Mutating a minibinder against a bacterial tRNA sulfurtransferase

The starting design is a 78-residue minibinder that sits against its target mainly through its third helix, with some help from its second. The target is a bacterial tRNA-cytidine(32) 2-sulfurtransferase. Every structure and outcome here is a computed prediction, and none is a laboratory measurement.

Target sequence: MENKEQVTKKLHRAVGEAIKEFSMIEDGDSIMVCLSGGKDSYTLLQMMLHFQKVAPISFKIIAVNLDQKQPGFPEAILPTYLSQLGVDYKIIEKNTYKVVMEKTPEGKTTCSLCSRLRRGTLYEAAKDLGCNKLALGHHRNDIIETFLLNFFFAGKLETMPPKFKNDAGDLVVLRPLAFCKESDIEVYSNYMNFPIIPCNLCGSQENLQRKKVKQMIADWETDFPDRSSVMMHALQNVYPSHLLDRNLYNFDTLEETTVKDDTFV

Starting binder sequence: QPELKFRLEDFSPRDREILIELMKEIREIFANGRGGRTNAEILEKIILEYRKSLNLSFAEFYDVENALDDYIDVLADQ

In silico complex, binder last:
Amino acid sequence: MENKEQVTKKLHRAVGEAIKEFSMIEDGDSIMVCLSGGKDSYTLLQMMLHFQKVAPISFKIIAVNLDQKQPGFPEAILPTYLSQLGVDYKIIEKNTYKVVMEKTPEGKTTCSLCSRLRRGTLYEAAKDLGCNKLALGHHRNDIIETFLLNFFFAGKLETMPPKFKNDAGDLVVLRPLAFCKESDIEVYSNYMNFPIIPCNLCGSQENLQRKKVKQMIADWETDFPDRSSVMMHALQNVYPSHLLDRNLYNFDTLEETTVKDDTFV
Amino acid sequence: QPELKFRLEDFSPRDREILIELMKEIREIFANGRGGRTNAEILEKIILEYRKSLNLSFAEFYDVENALDDYIDVLADQ
């Protein structure tokens, strides 16, 4: 079993790689870190604080929690934790819980509506606080699962981008945990004793397709370790002339591209 | 001696000298044989001070940090 120092090093390397590969953080950045109370968001905050301390870049961090006014939410946990860390923070209260409950049809999940409302509120908060970037706690497993969901059920070659501009073009959204294994985050979270706050909205009903995809990946990795790493590599290793998207490659001209592909073609 | 994962010639002459001195101090800490936990506290302080002196890009910082971690791991196992 890995000790705390070993798993911390793994996470530092994975986050550092993502920051490097996608140019996520630059001098003068003011970055809002979204803290939901789950293991991923606590881990994200710790990783961002680490690089703020040790990396040769100067940037600001503002930790933000959206208090959706869910009944029974322990409102003191996050302010206490954040104050003890000494990080700049803000708790934004907005009763999105009521909206989600009122607008979710009986028998449907709340996660999609909750996610959209949370995102809109977080974008507004980032602008109000003068942040130019927003960091979210999605990890490697989220990226792979989303890709497979889109591939199998939507007919798209698409996943969560590690860095993108919002539709308004005024905010850059980052996923610094993009290369982190969820299992490493779980181990790290246990060592750190993060004061986890369960989300009753997210736990009300699970997406069955995502649950099946999670199980498929786990089954593959039982027999073939590191398949998730291979899939992450494939997402970064696209050959336009060897796909079928006519917008990506001009089949009328057949201009030569670099061919360093696998010989399976 | 443990092998470096980065080439010193890729750095400015000033940063190269700083990195060489840092590697020497790390080796001396392990040669003095104080004990694992005490060495870790001393190493953290020394590396933090050398980071302040270096003028690295983020990419250079990333490579150096990973190589130092690996170098220290090899020294700790000897």

At one end of the interface, binder F58 and F61 cover a largely nonpolar patch that includes target I19, F51, V54, A55, P56 and I57, and binder R51 leans on target V54. In the middle, binder Y62 lies along the target helix carrying R13 and K20, while binder A59 and D63 meet that lysine. Farther along, binder N66, D69, D70 and D73 face the positively charged target residues K9 and R13.

The first variant carries R51->K in binder helix 2, and its predicted affinity is lower than that of the start. The arginine rests against target V54, whereas the lysine finds no lasting partner. Both are positive, so the arginine's reach and broad, flat tip probably matter more than charge alone. R51 stays.

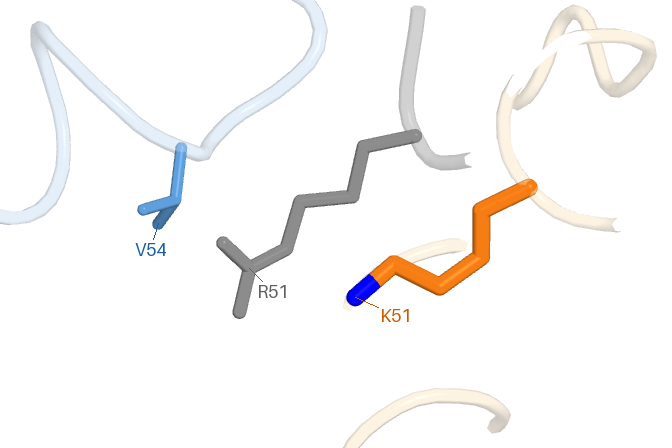
R51->K beside target V54, with the old side chain in gray, the new one in orange and target residues in blue. These views use one predicted model apiece and draw its polar contacts as dashes; a bond that most other predictions lack is treated as absent in the text.

Making L56->I and E65->W together gives a variant that comes out ahead in the prediction. In the binder's loop, L56 only grazes target P56, and isoleucine settles against it. On helix 3, E65 has no stable contact, while tryptophan lies against target H50 and V54. Helix 2 also gains contacts, with binder E44 and R51 against target K53 and binder I47 against target V54. Covering more nonpolar surface plausibly helps, though neither mutation can be credited separately. Both are carried forward in the best design so far.

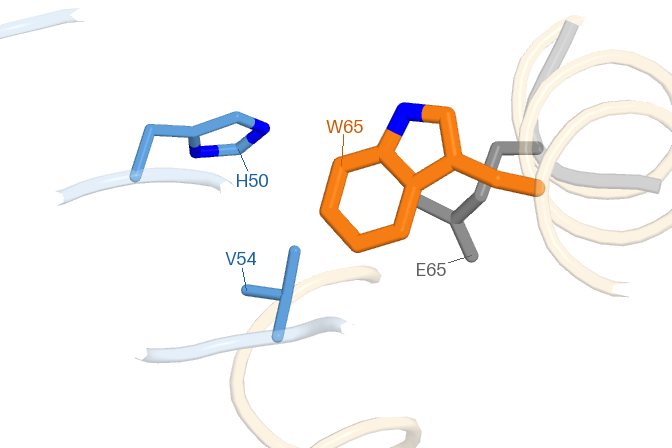
E65->W with target H50 and V54.

With A40->L and I47->L, both in helix 2, predicted affinity is about level with the best design so far. Binder A40 touches target E5; leucine keeps that contact, adds a backbone hydrogen bond to it, and reaches target T8 and H12. Position 47 meets target V54 with either side chain. Elsewhere, binder E44 shifts its packing from target K53 to H50, and binder N66 stops resting on target R13. Gains and losses may cancel, and the pair is not kept.

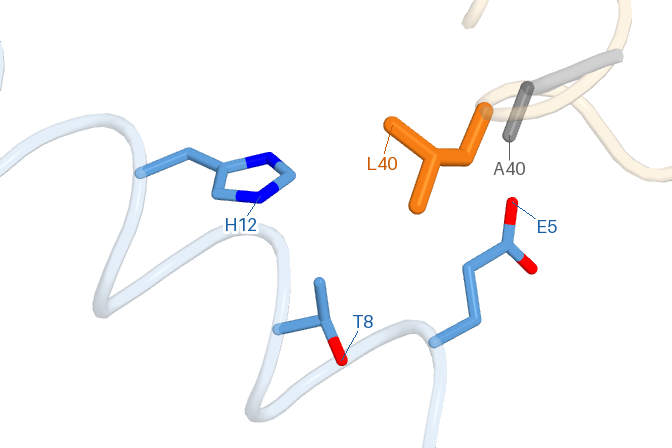
A40->L with target E5, T8 and H12.

D70->I, on helix 3, is inferior by the score. The aspartate forms a salt bridge with target R13, which the uncharged isoleucine hardly reaches. Binder Y62 and N66 also lose their packing against R13, suggesting that the acid helps hold this arginine where its neighbors can use it. D70 is retained.

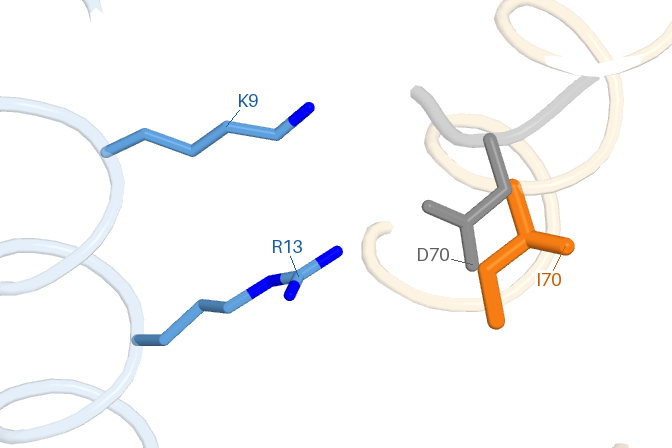
D70->I with target K9 and R13.

Pairing A40->L with W65->M leaves the prediction essentially unchanged. Binder L40 again reaches target E5, T8 and H12. Methionine at 65 touches target F51 in place of the tryptophan's partners, H50 and V54, and binder E44 loses its packing against target K53. Giving up the broad ring may offset whatever the leucine adds. The best design so far stands.

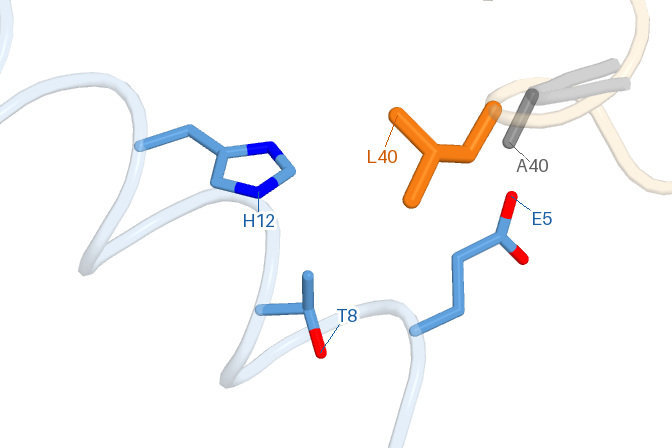
A40->L in the variant that also carries W65->M, with target E5, T8 and H12.

The variant with L48->W and N66->D falls far behind in the prediction. Beforehand, binder L48 on helix 2 lies against target K53 and V54, and binder N66 on helix 3 against target R13. Afterward the binder cannot be placed reliably, so there are no new contacts to interpret. An acid near an arginine looks reasonable and the tryptophan may be too bulky, but the cause remains open. Both mutations are dropped.

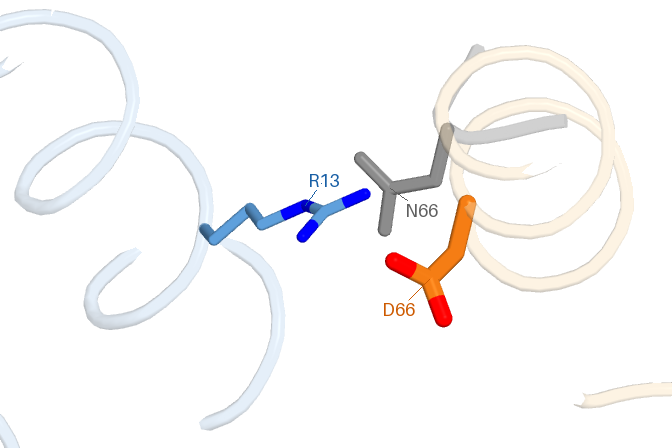
N66->D with target R13.

For F61->I on helix 3, predicted affinity is much lower. The phenylalanine ring fits among target F51, V54, A55 and P56, while isoleucine merely brushes P56. The whole binder shifts, with its I47 moving from target V54 to P56 and its R51 pairing with target D27. A shorter, branched side chain apparently cannot anchor the binder as the ring does, even though it is hydrophobic.

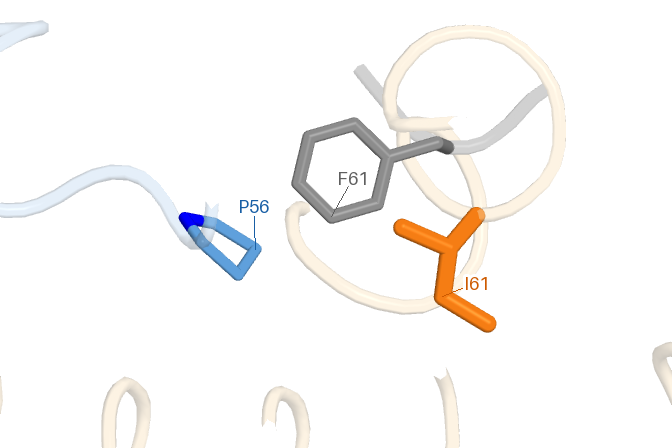
F61->I near target P56, with the old binder laid onto the new pose.

Next, D63->Q and N66->W, both on helix 3, come out behind in the prediction. Neutral glutamine gives up the salt bridge from binder D63 to target K20 and makes no steady contact in return. Tryptophan rests on target R13 as the asparagine does, but binder Y62 loses its packing there. A new hydrogen bond from binder T38 to target E5 does not appear to compensate. The lost charge pair is a likely cost, although it is not tested alone.

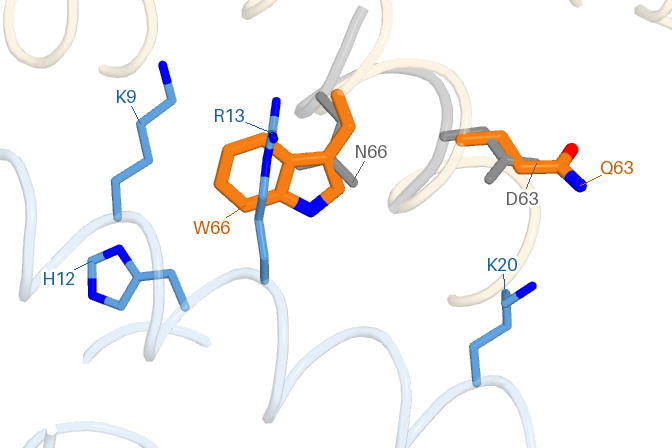
N66->W and D63->Q with target K9, H12, R13 and K20.

Combining I56->V with F61->M is far inferior by the score. The smaller valine in the binder's loop scarcely reaches target P56. Methionine at 61 does touch P56, but lacks the ring's contacts with target F51, V54 and A55. Binder R51 also loses a hydrogen bond to the backbone of target A55. Both mutations thin the packing around the same target loop, which probably explains the drop.

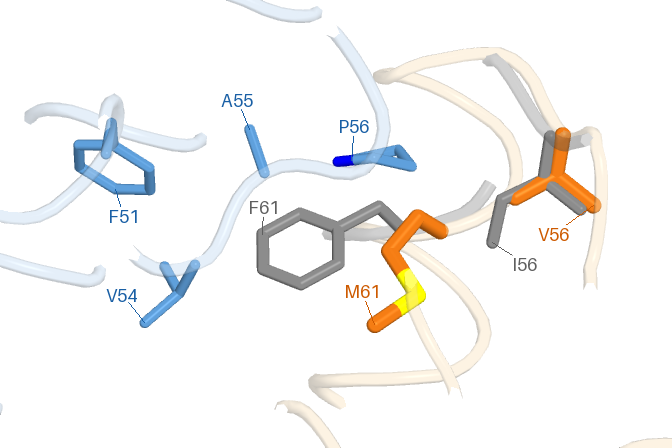
F61->M and I56->V with target F51, V54, A55 and P56.

F58->W, on helix 3, sharply lowers predicted affinity. The phenylalanine nestles among target G16, I19, K20, F51, A55 and I57. Tryptophan keeps nearly the same neighbors and hydrogen bonds to the backbone of G16, so the contacts do not explain the loss. The larger ring may fit the pocket only with strain.

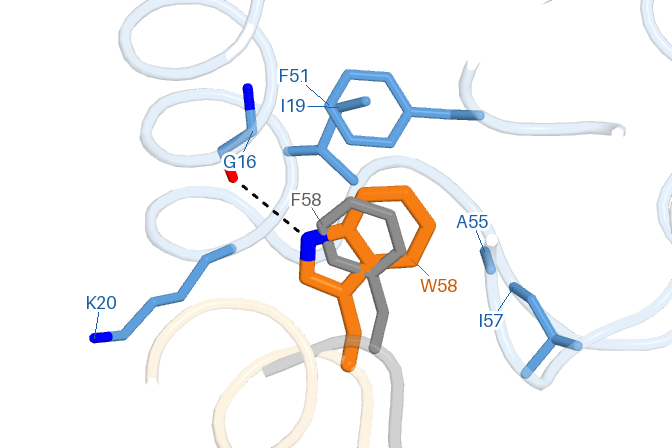
F58->W with target G16, I19, K20, F51, A55 and I57.

A variant with F58->L and D69->F ends up well behind in the prediction. Leucine reaches only target F51 and I57 in the pocket that binder F58 fills. Farther along helix 3, phenylalanine at 69 still touches target K9 but cannot form the aspartate's salt bridges with target K9 and R13. Binder I56 and F61 also lose contact with target P56 and F51, respectively. Poorer filling and lost charge pairing could both contribute.

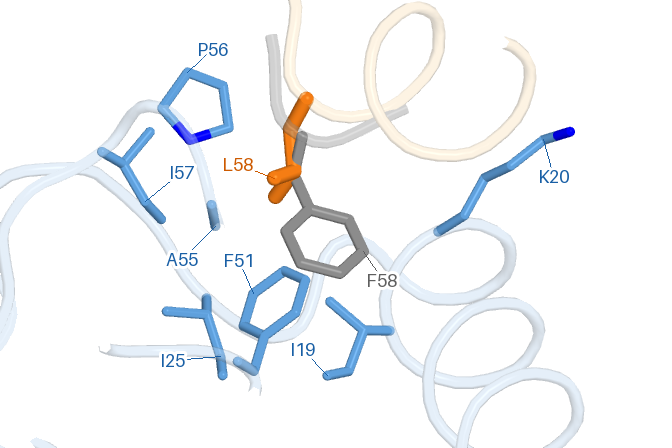
F58->L with nearby target residues including I19, K20, F51 and I57.

With A59->Y, predicted affinity is much lower. The binder's alanine on helix 3 sits directly against target K20, and the tyrosine variant yields no trustworthy placement. A reasonable inference is that this spot has room for a methyl group but too little for a large ring.

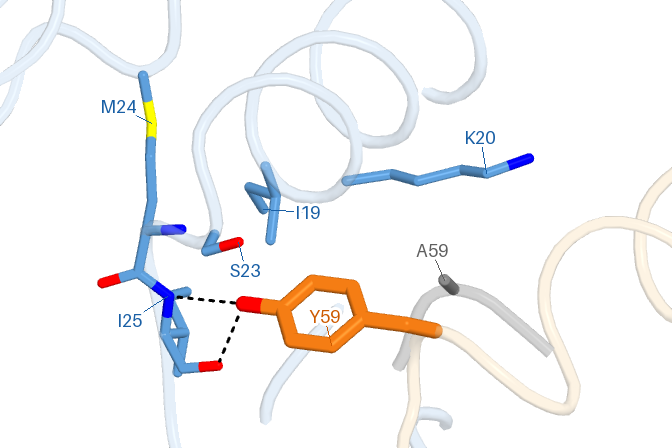
A59->Y with target I19, K20, S23, M24 and I25.

F61->G together with D73->E proves markedly inferior by the score. Glycine has no side chain to fill the space among target F51, V54, A55 and P56, and keeps only a faint touch on P56. Binder R51 loses its packing against target K53 and V54 as well. Because glutamate at 73 preserves the salt bridge with target K9, the missing ring is the likelier cause, in line with the other replacements of binder F61.

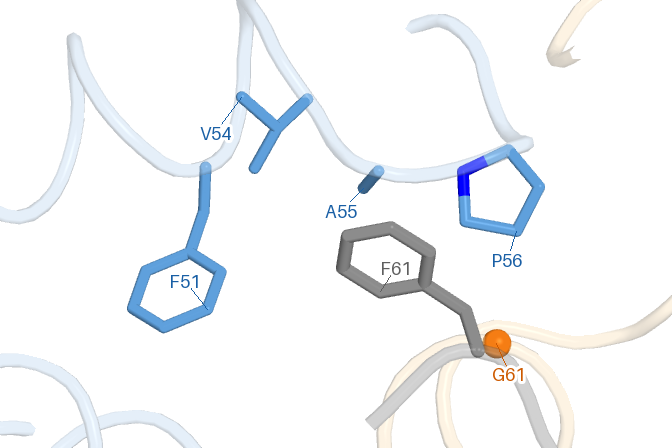
F61->G with target F51, V54, A55 and P56.

The mutation Y62->E puts the design far behind in the prediction. On helix 3, the tyrosine spreads over target R13, G16, E17 and K20 and hydrogen bonds to the backbone of R13. With glutamate, no dependable bound arrangement emerges. Although positive residues are nearby, the acid offers no flat surface to lay over target G16 and may be repelled by target E17.

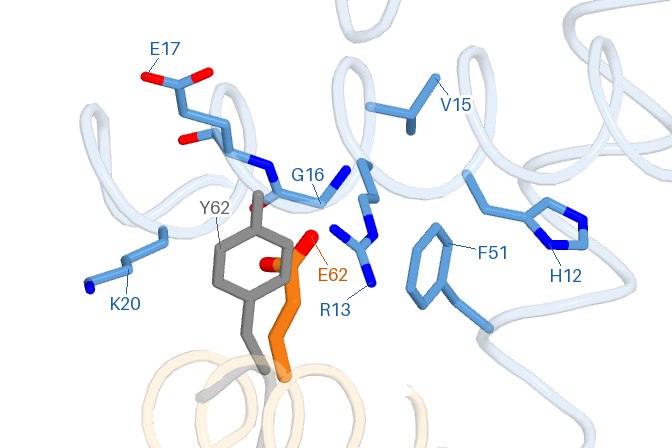
Y62->E laid onto the earlier design's pose, with target residues including R13, G16, E17 and K20.

Predicted affinity for E44->W, in helix 2, is far lower. The glutamate lies along target K53 and forms a salt bridge with it, while tryptophan makes no persistent contact. Binder I47 loses its packing against target V54, as do binder L48 and R51 against target K53. New polar contacts, including one between binder R37 and target E5, seem too little to make up for a less well seated helix.

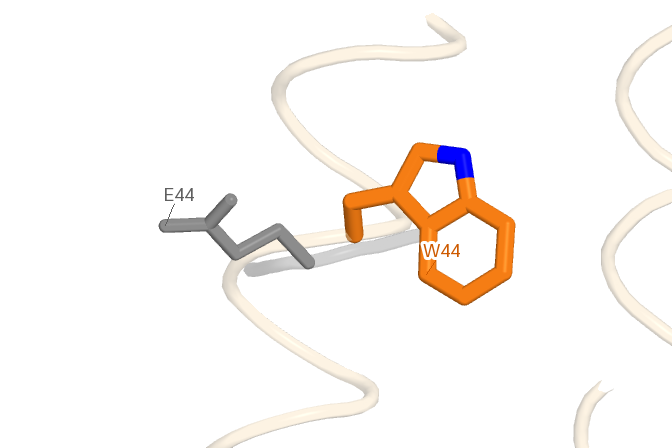
E44->W with the old binder laid onto the new pose and no target residue close enough to draw.

The pair F58->A and Y62->F is inferior by the score. Alanine largely vacates the pocket, just skimming target I25 and I57. Phenylalanine at 62 lacks the tyrosine's hydrogen bond to target R13 and now lies against target G16, I19 and F51, all former partners of binder F58. This partial refilling may be why the loss is milder than in the other variants at 58. Neither mutation is kept.

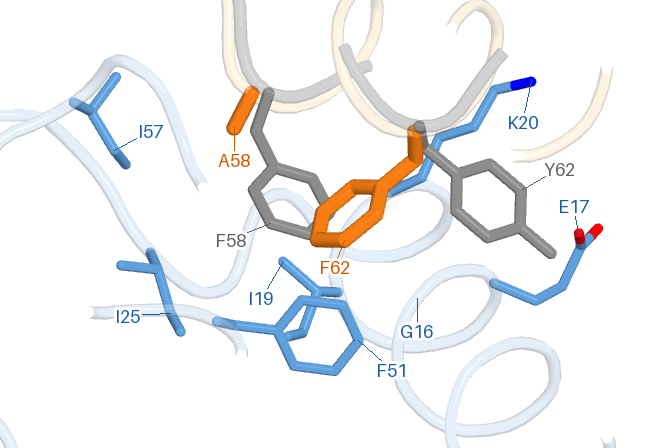
Y62->F and F58->A with target residues including G16, I19, I25, F51 and I57.

On its own, A40->L gives higher predicted affinity than the best design so far, and it is kept. Where the alanine on helix 2 touches only target E5, leucine lies against both E5 and H12 and gains a backbone hydrogen bond to E5. The longer side chain plausibly helps by extending the interface along the target helix. This result also suggests that I47->L and W65->M each masked its benefit in the earlier pairs.

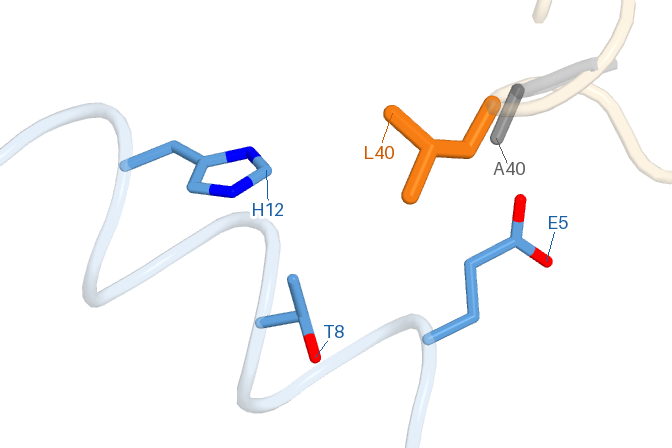
A40->L as a single mutation, with target E5, T8 and H12.

The best design overall carries A40->L, L56->I and E65->W. It comes out ahead of the starting design in the prediction, and its interface is modelled with confidence.

Final binder sequence: QPELKFRLEDFSPRDREILIELMKEIREIFANGRGGRTNLEILEKIILEYRKSLNISFAEFYDVWNALDDYIDVLADQ

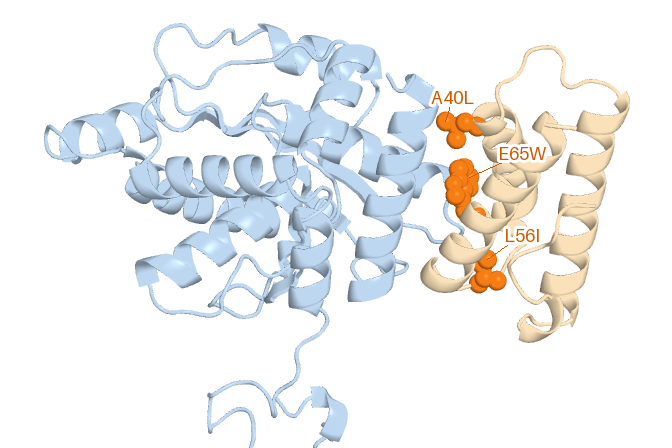
The whole final complex, with the target in pale blue, the binder in pale orange and the side chains that differ from the start as orange spheres.

Against this target, the predictions favor an aromatic core on binder helix 3: phenylalanine at 58 in the pocket lined by target I19, F51 and I57, phenylalanine at 61 against target F51 and V54 through P56, and tyrosine at 62 over target G16. A small residue suits binder position 59. Around that core they favor acids facing the target's positive side chains, with binder E44 at target K53, binder D63 at target K20, and binder D69, D70 and D73 along target K9 and R13. The evidence is most direct for E44 and D70, each of which is mutated alone.

At the edges, the predictions favor keeping binder R51 and adding nonpolar surface where contact is sparse, through leucine at 40 and the combination of isoleucine at 56 with tryptophan at 65. They disfavor resizing or removing the core rings, placing a large ring at 59, and exchanging salt-bridging acids for hydrophobic side chains.